# An antibody Fv against a DUF1653 domain-containing protein

A single tryptophan occurs in the target, a DUF1653 domain-containing protein, and it lies on a strand within the site this Fv covers. The rest of the site mixes aromatic rings, charged side chains and exposed backbone.

Target: MREIKIGGKYKHYKGNLYEVIMVARDSDNPKRELVVYRGLYDSPEFGKNPVWVRSKEDFLAKVTEDGKTFFKFEEVMRKTE

Starting Fv: VH: QVQLVQSGAEVKKPGSSVKVSCKASGGTFNGYENSWVRQAPGQGLEWMGWIVPQLDMTNYAQKFQGRVIITADESSNTAYMELNSLKSEDTAVYYCAKKLPGPDHPSSKESDENKIIWGQGTMVTVSS VL: DIVLTQTPLSLPVSLGDQASISCRSSQSFLDIDGPTYHHWYLQKPGQSPKLLIYKVSNRASGVPDRFSGSGSGTDFTLKISRVEAEDLGVYFCSQYKILEYWTFGAGTKLELK

This is the structural model for those sequences.
Amino acid sequence: MREIKIGGKYKHYKGNLYEVIMVARDSDNPKRELVVYRGLYDSPEFGKNPVWVRSKEDFLAKVTEDGKTFFKFEEVMRKTE
Amino acid sequence: QVQLVQSGAEVKKPGSSVKVSCKASGGTFNGYENSWVRQAPGQGLEWMGWIVPQLDMTNYAQKFQGRVIITADESSNTAYMELNSLKSEDTAVYYCAKKLPGPDHPSSKESDENKIIWGQGTMVTVSS
Amino acid sequence: DIVLTQTPLSLPVSLGDQASISCRSSQSFLDIDGPTYHHWYLQKPGQSPKLLIYKVSNRASGVPDRFSGSGSGTDFTLKISRVEAEDLGVYFCSQYKILEYWTFGAGTKLELK
């Protein structure tokens, strides 16, 4: 299972960019970890840099689109300098 | 209705440099890859590179590595492409292209069309 | 480096004809790591390119249903069921990998006989 990098930048497979703020626990179900992350965009509906949450399992999941399987969120890594 | 407006045509001598600007208007600097694509007369499209200010990252096509510098000024909603050591083969129309954000997170009803808007192009002529 | 090879490079037609344009990738789409997208653009004389088909087969907003895209792997096709005057111009296939690269075919000029 991939590690989630706090402060890491991630690309969603649909093209939007995000930054992970923290990983929290669901107070009603503490074994359930939740990724708190923000959009690196302005949303017409939700304002500047909207903050989202989803389960760690779902954040790290794969999707299948047009016969091809890849990560839902993939960390953006700077090239070696 | 974001529009990209580029600086005007330029005539340059071999060995010099050109810096083309691309200003986003009708919206904020909301978007990701600010790409530059060129087209020599009667020829196809050639991607040069992009800047993504949100990531403080640039990436250049191998052919242009070392000659191209792409920058952005978020306060003025403007991206720039500078091409150095110009040759006659660099005569082309230079386009900026900006990838807009996709659908909002999970409840969005927006199309997942990969929307890219293009500037009008800037003709750069390199001749002795 | 991914190379997209378009055929034909010139496609003379009469209005009302069916047209078909082929684009072949040097590497199978299925072998490329991560989300990578095949698009088609139309460039009319004196204009910047405009998105026509995204993700192989989806028509962009405002594109008539006479345009269709198909393909998989290395081979992609754009079809126009009945060519109209507004369809004349140069068609480019494109492969786009988010935060990586953007590449184009050489173009196919759709022109009157």

All structures and binding effects here are computed, and none is measured in a laboratory. Numbering is sequential along each chain. Binder residues carry VH or VL, and all others belong to the target. Each step modifies the incumbent, the best design so far.

## The heavy-chain loops and CDR-L1

Step 1 is VH Y32Q + VH K99R + VH H105Y. VH Tyr32 lies against target Gly15, Asn16, Leu17 and Tyr41 and hydrogen-bonds to the Leu17 backbone. VH Lys99 grazes Lys14, and VH His105 rests on Trp52. The set is predicted to be tolerated, without gain, so the incumbent stays. The glutamine makes only faint contact, while the arginine bonds to the Gly15 backbone and the new tyrosine spans Phe46 and Trp52. Gains and losses may cancel.

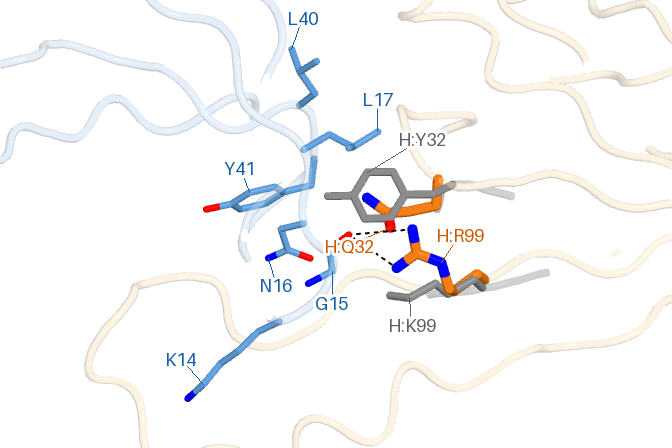
VH Y32Q + VH K99R near Lys14, Gly15, Leu17 and Tyr41, with old side chains gray, new ones orange and target residues blue. Only one of the repeated predictions is pictured each time, with dashes for its possible hydrogen bonds; the text follows the consensus of the predictions, so the two can differ.

Step 2 is VH G102S + VL G34V + VL Y37V. The glycines make backbone hydrogen bonds to Asn16 and Lys68 respectively, and VL Tyr37 bonds to the Tyr13 backbone. The variant is a poorer predicted binder. The serine keeps the Asn16 bond and adds contact with Lys14, but neither valine keeps its predecessor's bond, and VL Ile32 also releases Lys68. A loosened CDR-L1 is the likely cost.

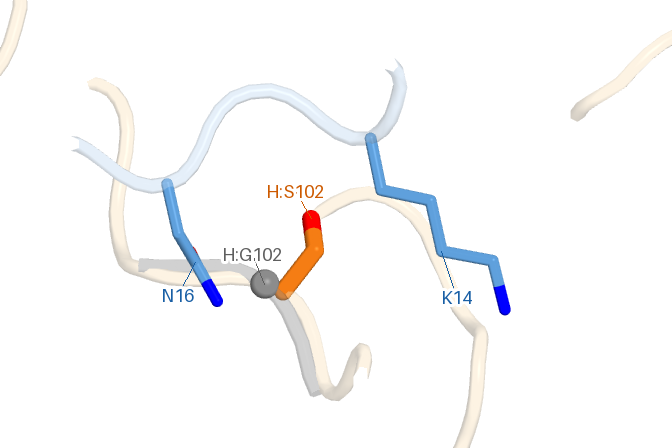
VH G102S beside target Lys14 and Asn16.

Step 3 is VH L55K + VL G34S + VL Y37L. It alters the same light-chain contacts along with VH Leu55, which sits against Lys9 and Leu17 and bonds through its backbone to Arg78. The variant is predicted to bind far worse and yields no reliable pose. A lysine near Lys9 and Arg78 could be repelled, though no contacts confirm this.

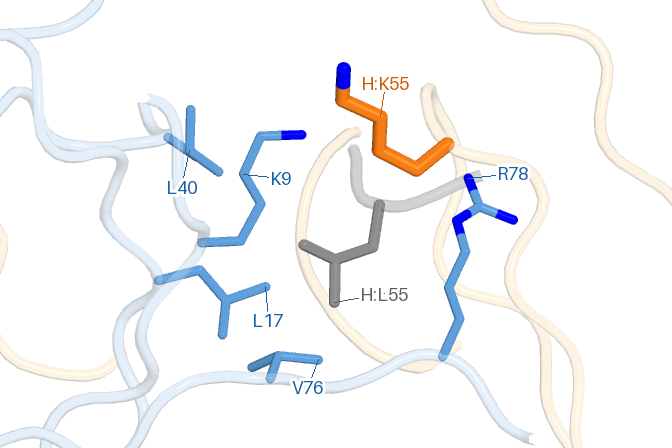
VH L55K, laid onto the earlier design's pose, near Lys9, Leu17 and Arg78.

Step 4 is VH Y32K + VL P35L + VL Y37F. VH Tyr32 covers Gly15 through Leu17, VL Pro35 nestles against Tyr13 and Phe70, and VL Tyr37 holds the Tyr13 backbone. The combination is predicted to be severely damaging, and the Fv cannot be placed with confidence. Disturbing ring packing on both chains may be responsible.

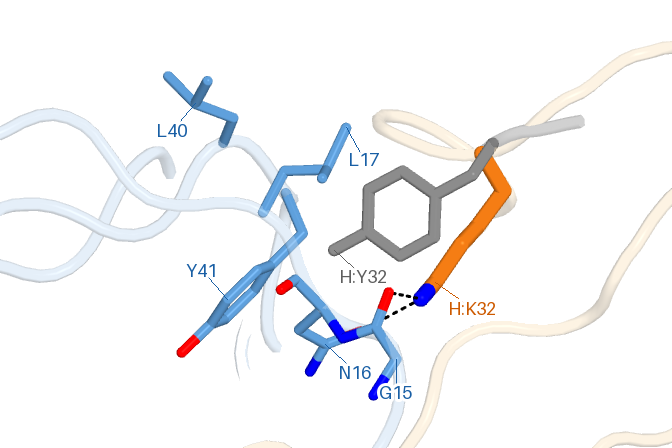
VH Y32K with target Gly15, Asn16, Leu17 and Tyr41.

Step 5 is VL F29L alone. The phenylalanine touches Lys68 and bonds to it through the main chain. Predicted binding is essentially unchanged, and the substitution is not kept. Leucine retains the bond, while VL Leu30 and VL Thr36 pick up contacts with Lys68, so the ring seems dispensable.

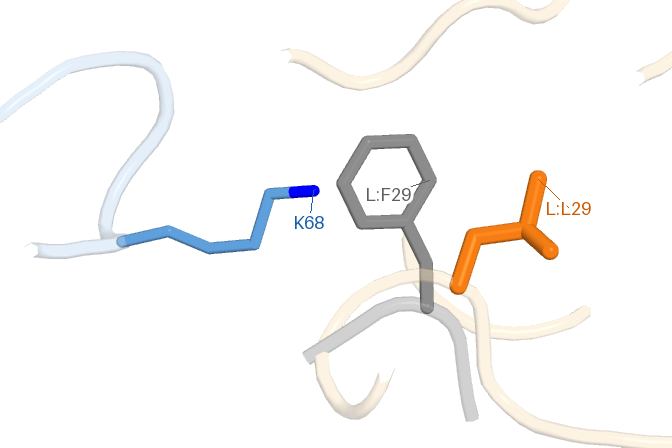
VL F29L beside target Lys68.

## Around Leu17 and Tyr41

Step 6 is VH N30S + VH Y32A + VH V52H. VH Asn30 touches Tyr41 and bonds to the Asp42 backbone, VH Tyr32 grips Leu17, and VH Val52 just brushes that leucine. The set is computed to be unfavorable. The histidine settles on Leu17, but the alanine has no lasting contact and the serine scarcely reaches Asp42. The smaller side chains probably give up more than histidine restores.

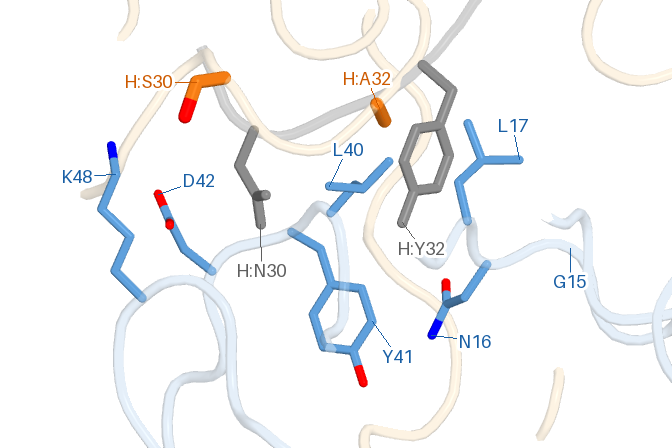
VH Y32A + VH N30S near Leu17, Tyr41 and Asp42.

Step 7 is VH L55E + VH K99Y + VH H105F. The leucine contacts Lys9 and Leu17, the lysine skims Lys14, and the histidine meets Trp52. The result is predicted to be neutral, leaving the incumbent in place. Glutamate forms a salt bridge with Lys9, tyrosine bonds to the Lys14 backbone, and phenylalanine covers Phe46 and Trp52. Reduced packing on Leu17 and a lost salt bridge between VH Asp56 and Arg78 may offset these gains.

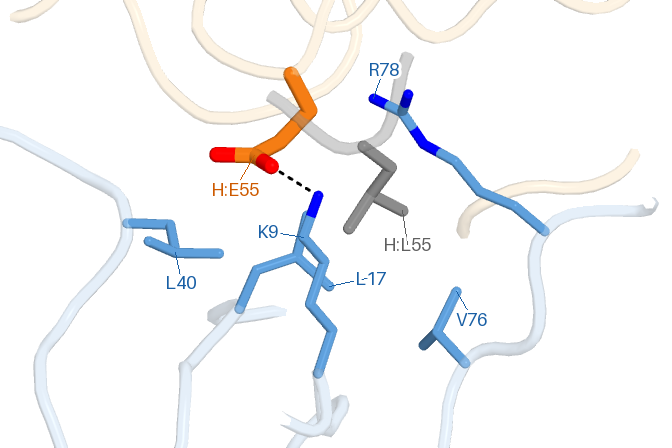
VH L55E among target Lys9, Leu17, Leu40 and Arg78.

Step 8 is VH Y32F + VH D104E + VL P35R. The tyrosine bonds to the Leu17 backbone, the aspartate lightly touches Asn16 and Tyr41, and the proline lies against Tyr13 and Phe70. This is a much poorer predicted binder, with no dependable pose. Losing the hydroxyl or the compact proline could matter, but the substitutions cannot be separated.

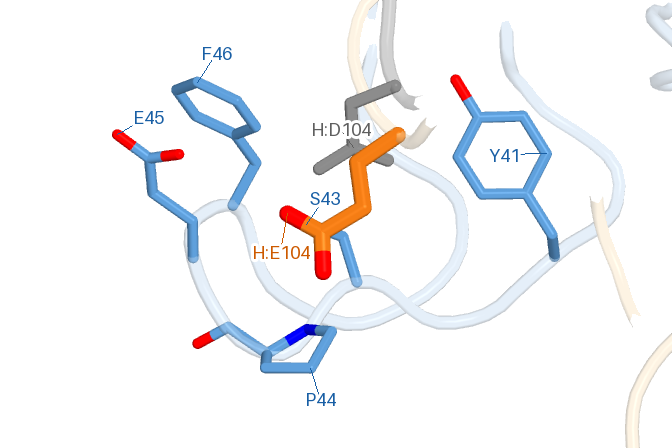
VH D104E near target Tyr41, Ser43, Glu45 and Phe46.

Step 9 is VH L55D + VH P101H + VL G34A. The leucine rests on Lys9 and Leu17, the proline rests on Tyr41, and the glycine bonds to Lys68. The set is predicted to destabilize the complex. Aspartate pairs with Lys9 and alanine keeps the Lys68 bond, but both the histidine and VH Asn30 leave Tyr41, and the Arg78 salt bridge goes. The new charge pairing apparently cannot repay these losses.

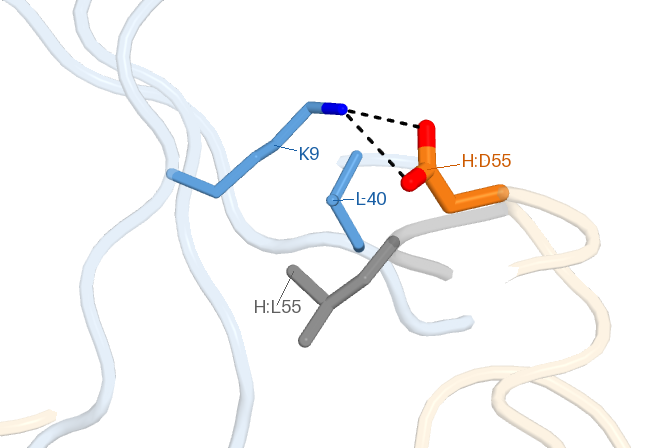
VH L55D near Lys9 and Leu40, with the old binder laid onto the new pose.

## CDR-H3, Trp52 and Gly15

Step 10 is VH H105Y alone, replacing the histidine on Trp52. The variant is predicted to bind better and becomes the incumbent. Tyrosine keeps Trp52 and also reaches Phe46, so its larger ring probably covers this aromatic patch more fully. The other substitutions in step 1 evidently mask this benefit.

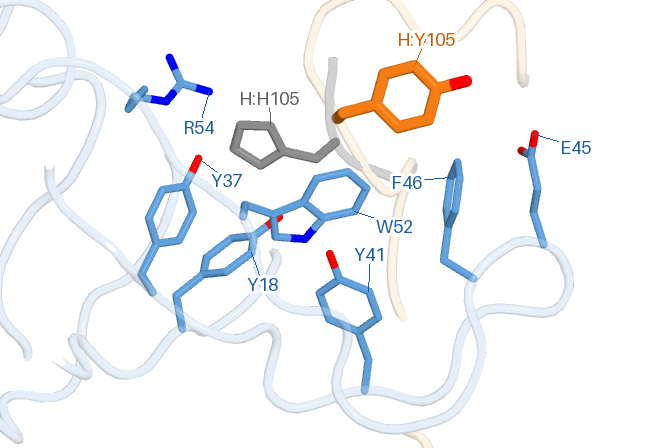
VH H105Y with target Tyr41, Phe46 and Trp52.

Step 11 is VH K99R + VH K115L + VL F29L. Neither lysine has a persistent target contact in the incumbent, and the phenylalanine backbone bonds to Lys68. The set is predicted to be advantageous and is carried forward. Arginine lies against Gly15 and bonds to its backbone, VH Leu115 stays out of contact, and VL Leu29 keeps the Lys68 bond. Nearby, VH Asp104 gains contact with Phe46. Arginine's long reach and hydrogen-bond donors offer a plausible explanation, but no variant isolates it.

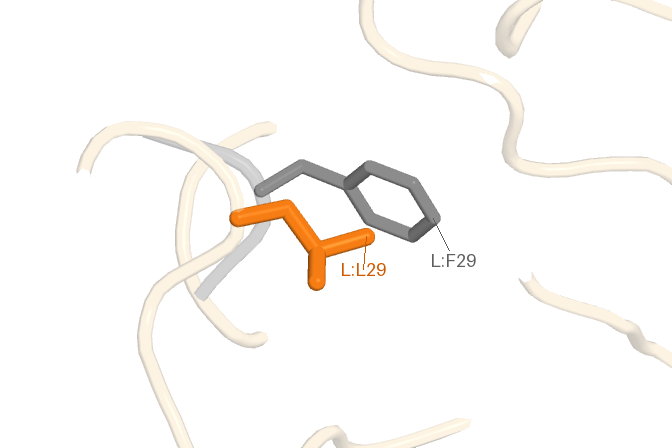
VL F29L, with no target residue close enough to be drawn.

## Around Lys11, Glu74 and Arg78

Step 12 is VH Y32Q + VH L115I + VL D33K. The tyrosine now bonds to the backbones of Leu17 and Leu40, the leucine is out of contact, and the aspartate sits near the like-charged Glu74. The variant is predicted to bind worse. Lysine forms a salt bridge with Glu74 and isoleucine makes no contact, while glutamine loses both bonds and most of the packing. That loss probably outweighs the improved charge match.

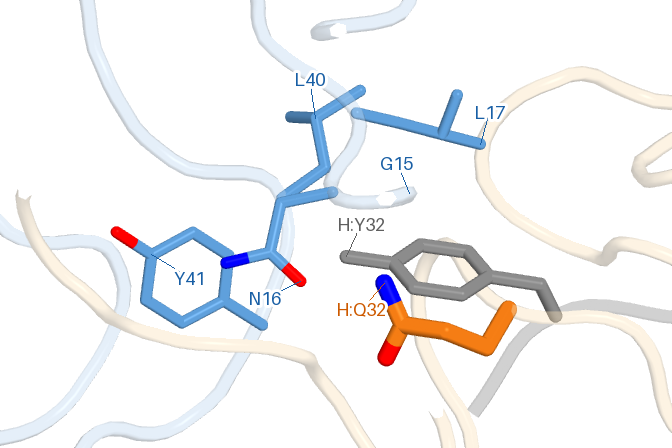
VH Y32Q with target Asn16, Leu17, Leu40 and Tyr41.

Step 13 is VL D33K + VL T36D + VL I98W. The aspartate neighbors Glu74, the threonine hydrogen-bonds to Lys68, and the isoleucine leans on Lys11. The combination is computed to be unfavorable. This time lysine finds no partner. VL Asp36 bonds to Lys68 through its backbone, and tryptophan spreads over Lys11, Gly15, Asn16 and Leu17. VL Tyr37 loses its bond to Tyr13 and VH Asp104 leaves Phe46, suggesting that the set unsettles surrounding contacts.

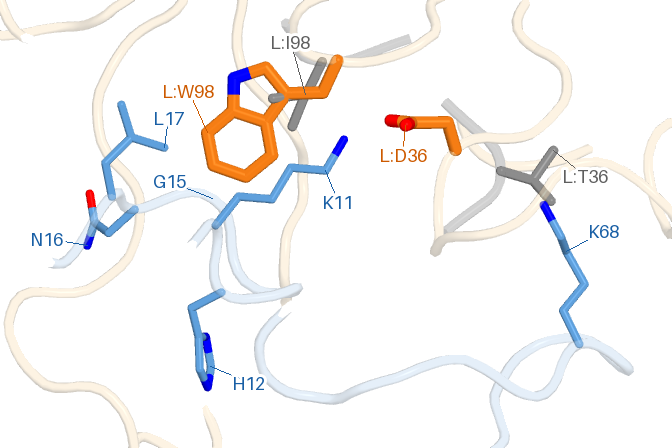
VL I98W + VL T36D near Lys11, Gly15, Asn16 and Lys68.

Step 14 is VH L55F + VH D56T + VL L30P. VH Leu55 touches Lys9, Leu17 and Val76, VH Asp56 pairs with Arg78, and VL Leu30 lies along Lys68. The set is predicted to destabilize the complex greatly. Phenylalanine adds contact with Leu40, but threonine and proline hardly reach their partners, and hydrogen bonds to Asp42 and Lys9 disappear. The missing charge, a proline-constrained loop and the bulkier ring could each contribute.

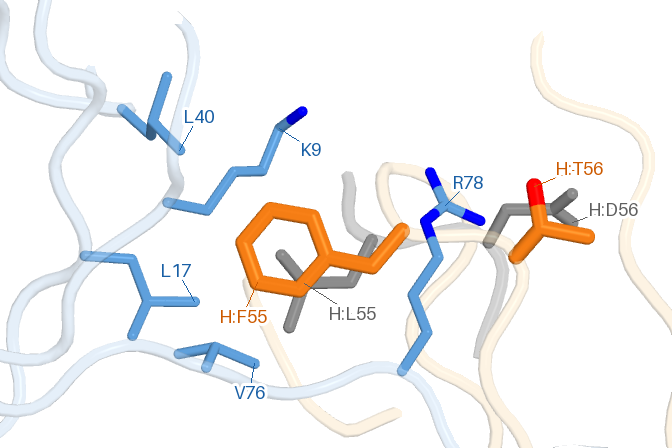
VH L55F + VH D56T near Lys9, Leu17, Val76 and Arg78.

## The third loops and the Lys11 to Tyr18 segment

Step 15 is VH P53T + VH N114Q + VL K97L. The proline has no lasting target contact, the asparagine bonds to the Lys14 backbone, and the lysine sits close to target Lys11. The variant is a better predicted binder and becomes the incumbent. None of the new side chains holds the target steadily, although VH Gln54 gains Leu40 and VL Asp33 gains Phe70. Relief of repulsion with Lys11 may help, but the contacts do not fully explain the gain.

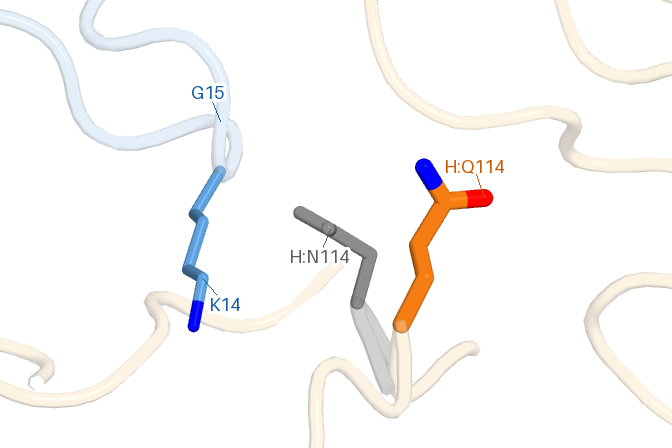
VH N114Q near target Lys14 and Gly15.

Step 16 is VH D56A + VH P101L + VH D104V. VH Asp56 bonds to Arg78 through its backbone, and VH Pro101 rests on Tyr41. VH Asp104 now hydrogen-bonds to Tyr18, Tyr41 and Ser43 and touches Phe46 and Trp52. The set is predicted to be highly damaging. Alanine loses Arg78, leucine moves to Gly15 and Asn16, and valine touches His12 and Tyr18, keeping only the backbone bond. Valine's inability to sustain the polar network is one likely cause.

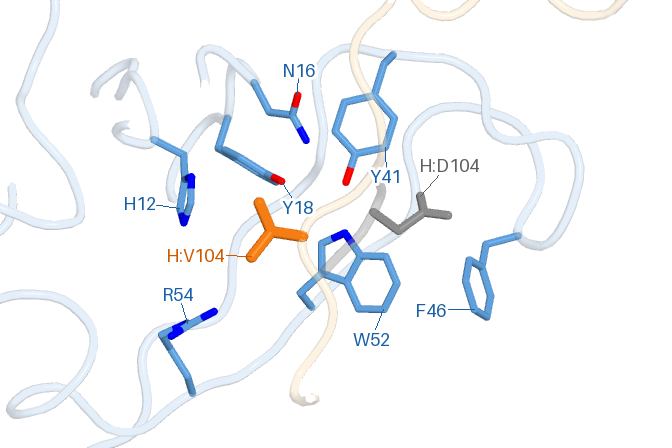
VH D104V among target His12, Tyr18, Tyr41 and Trp52.

Step 17 is VH P106E + VL G34V + VL I98R. The proline touches His12, the glycine bonds to Lys68, and the isoleucine contacts Lys11. The variant is predicted to bind far worse. The pose shifts, with glutamate bridging to Arg54 and Lys72, valine meeting Phe71 and Glu74, and arginine landing beside the like-charged Arg78. VH Tyr32 loses its Leu17 bond and VH Leu55 its Leu17 packing, so the new salt bridges seem to come at the expense of the original fit.

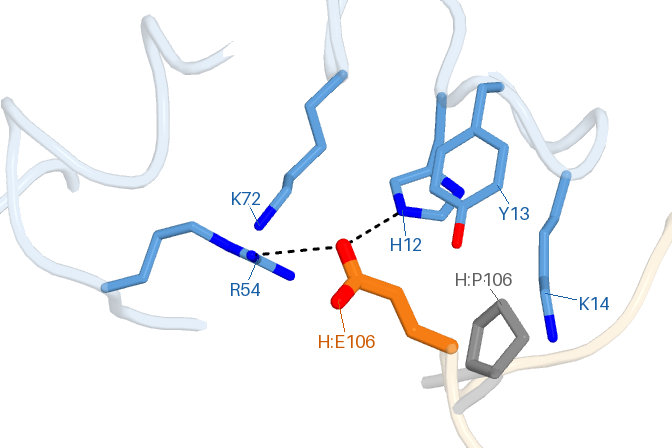
VH P106E near target His12, Tyr13, Arg54 and Lys72.

## The whole interface

The best design comes from step 15 and is a far better predicted binder than the start, with a confidently modelled interface. It carries P53T + K99R + H105Y + N114Q + K115L in VH and F29L + K97L in VL.

Final Fv: VH: QVQLVQSGAEVKKPGSSVKVSCKASGGTFNGYENSWVRQAPGQGLEWMGWIVTQLDMTNYAQKFQGRVIITADESSNTAYMELNSLKSEDTAVYYCAKRLPGPDYPSSKESDEQLIIWGQGTMVTVSS VL: DIVLTQTPLSLPVSLGDQASISCRSSQSLLDIDGPTYHHWYLQKPGQSPKLLIYKVSNRASGVPDRFSGSGSGTDFTLKISRVEAEDLGVYFCSQYLILEYWTFGAGTKLELK

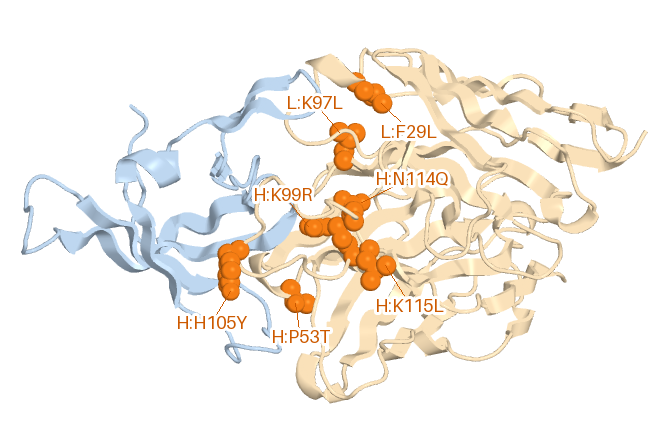
The whole final complex, with the target pale blue, the binder pale orange and side chains that differ from the start as orange spheres.

The predictions favor tyrosine at VH 105 across target Phe46 and Trp52, the only gain traced to a single substitution. On evidence from combined substitutions, they also favor tyrosine at VH 32 for packing and backbone bonds around Leu17, leucine at VH 55, and aspartates at VH 56 by Arg78 and at VH 104 by Tyr41 and Ser43. Arginine at VH 99, reaching Gly15, and an uncharged residue at VL 97, near Lys11, both belong to improved designs.

In CDR-L1, the predictions favor keeping VL Gly34 against Lys68, VL Pro35 against Tyr13 and Phe70, and VL Tyr37, although its Tyr13 bond is absent from the final model. They weigh against replacing the contacting prolines at VH 101 and VH 106, enlarging VL Ile98, or trading established packing and backbone hydrogen bonds for new salt bridges.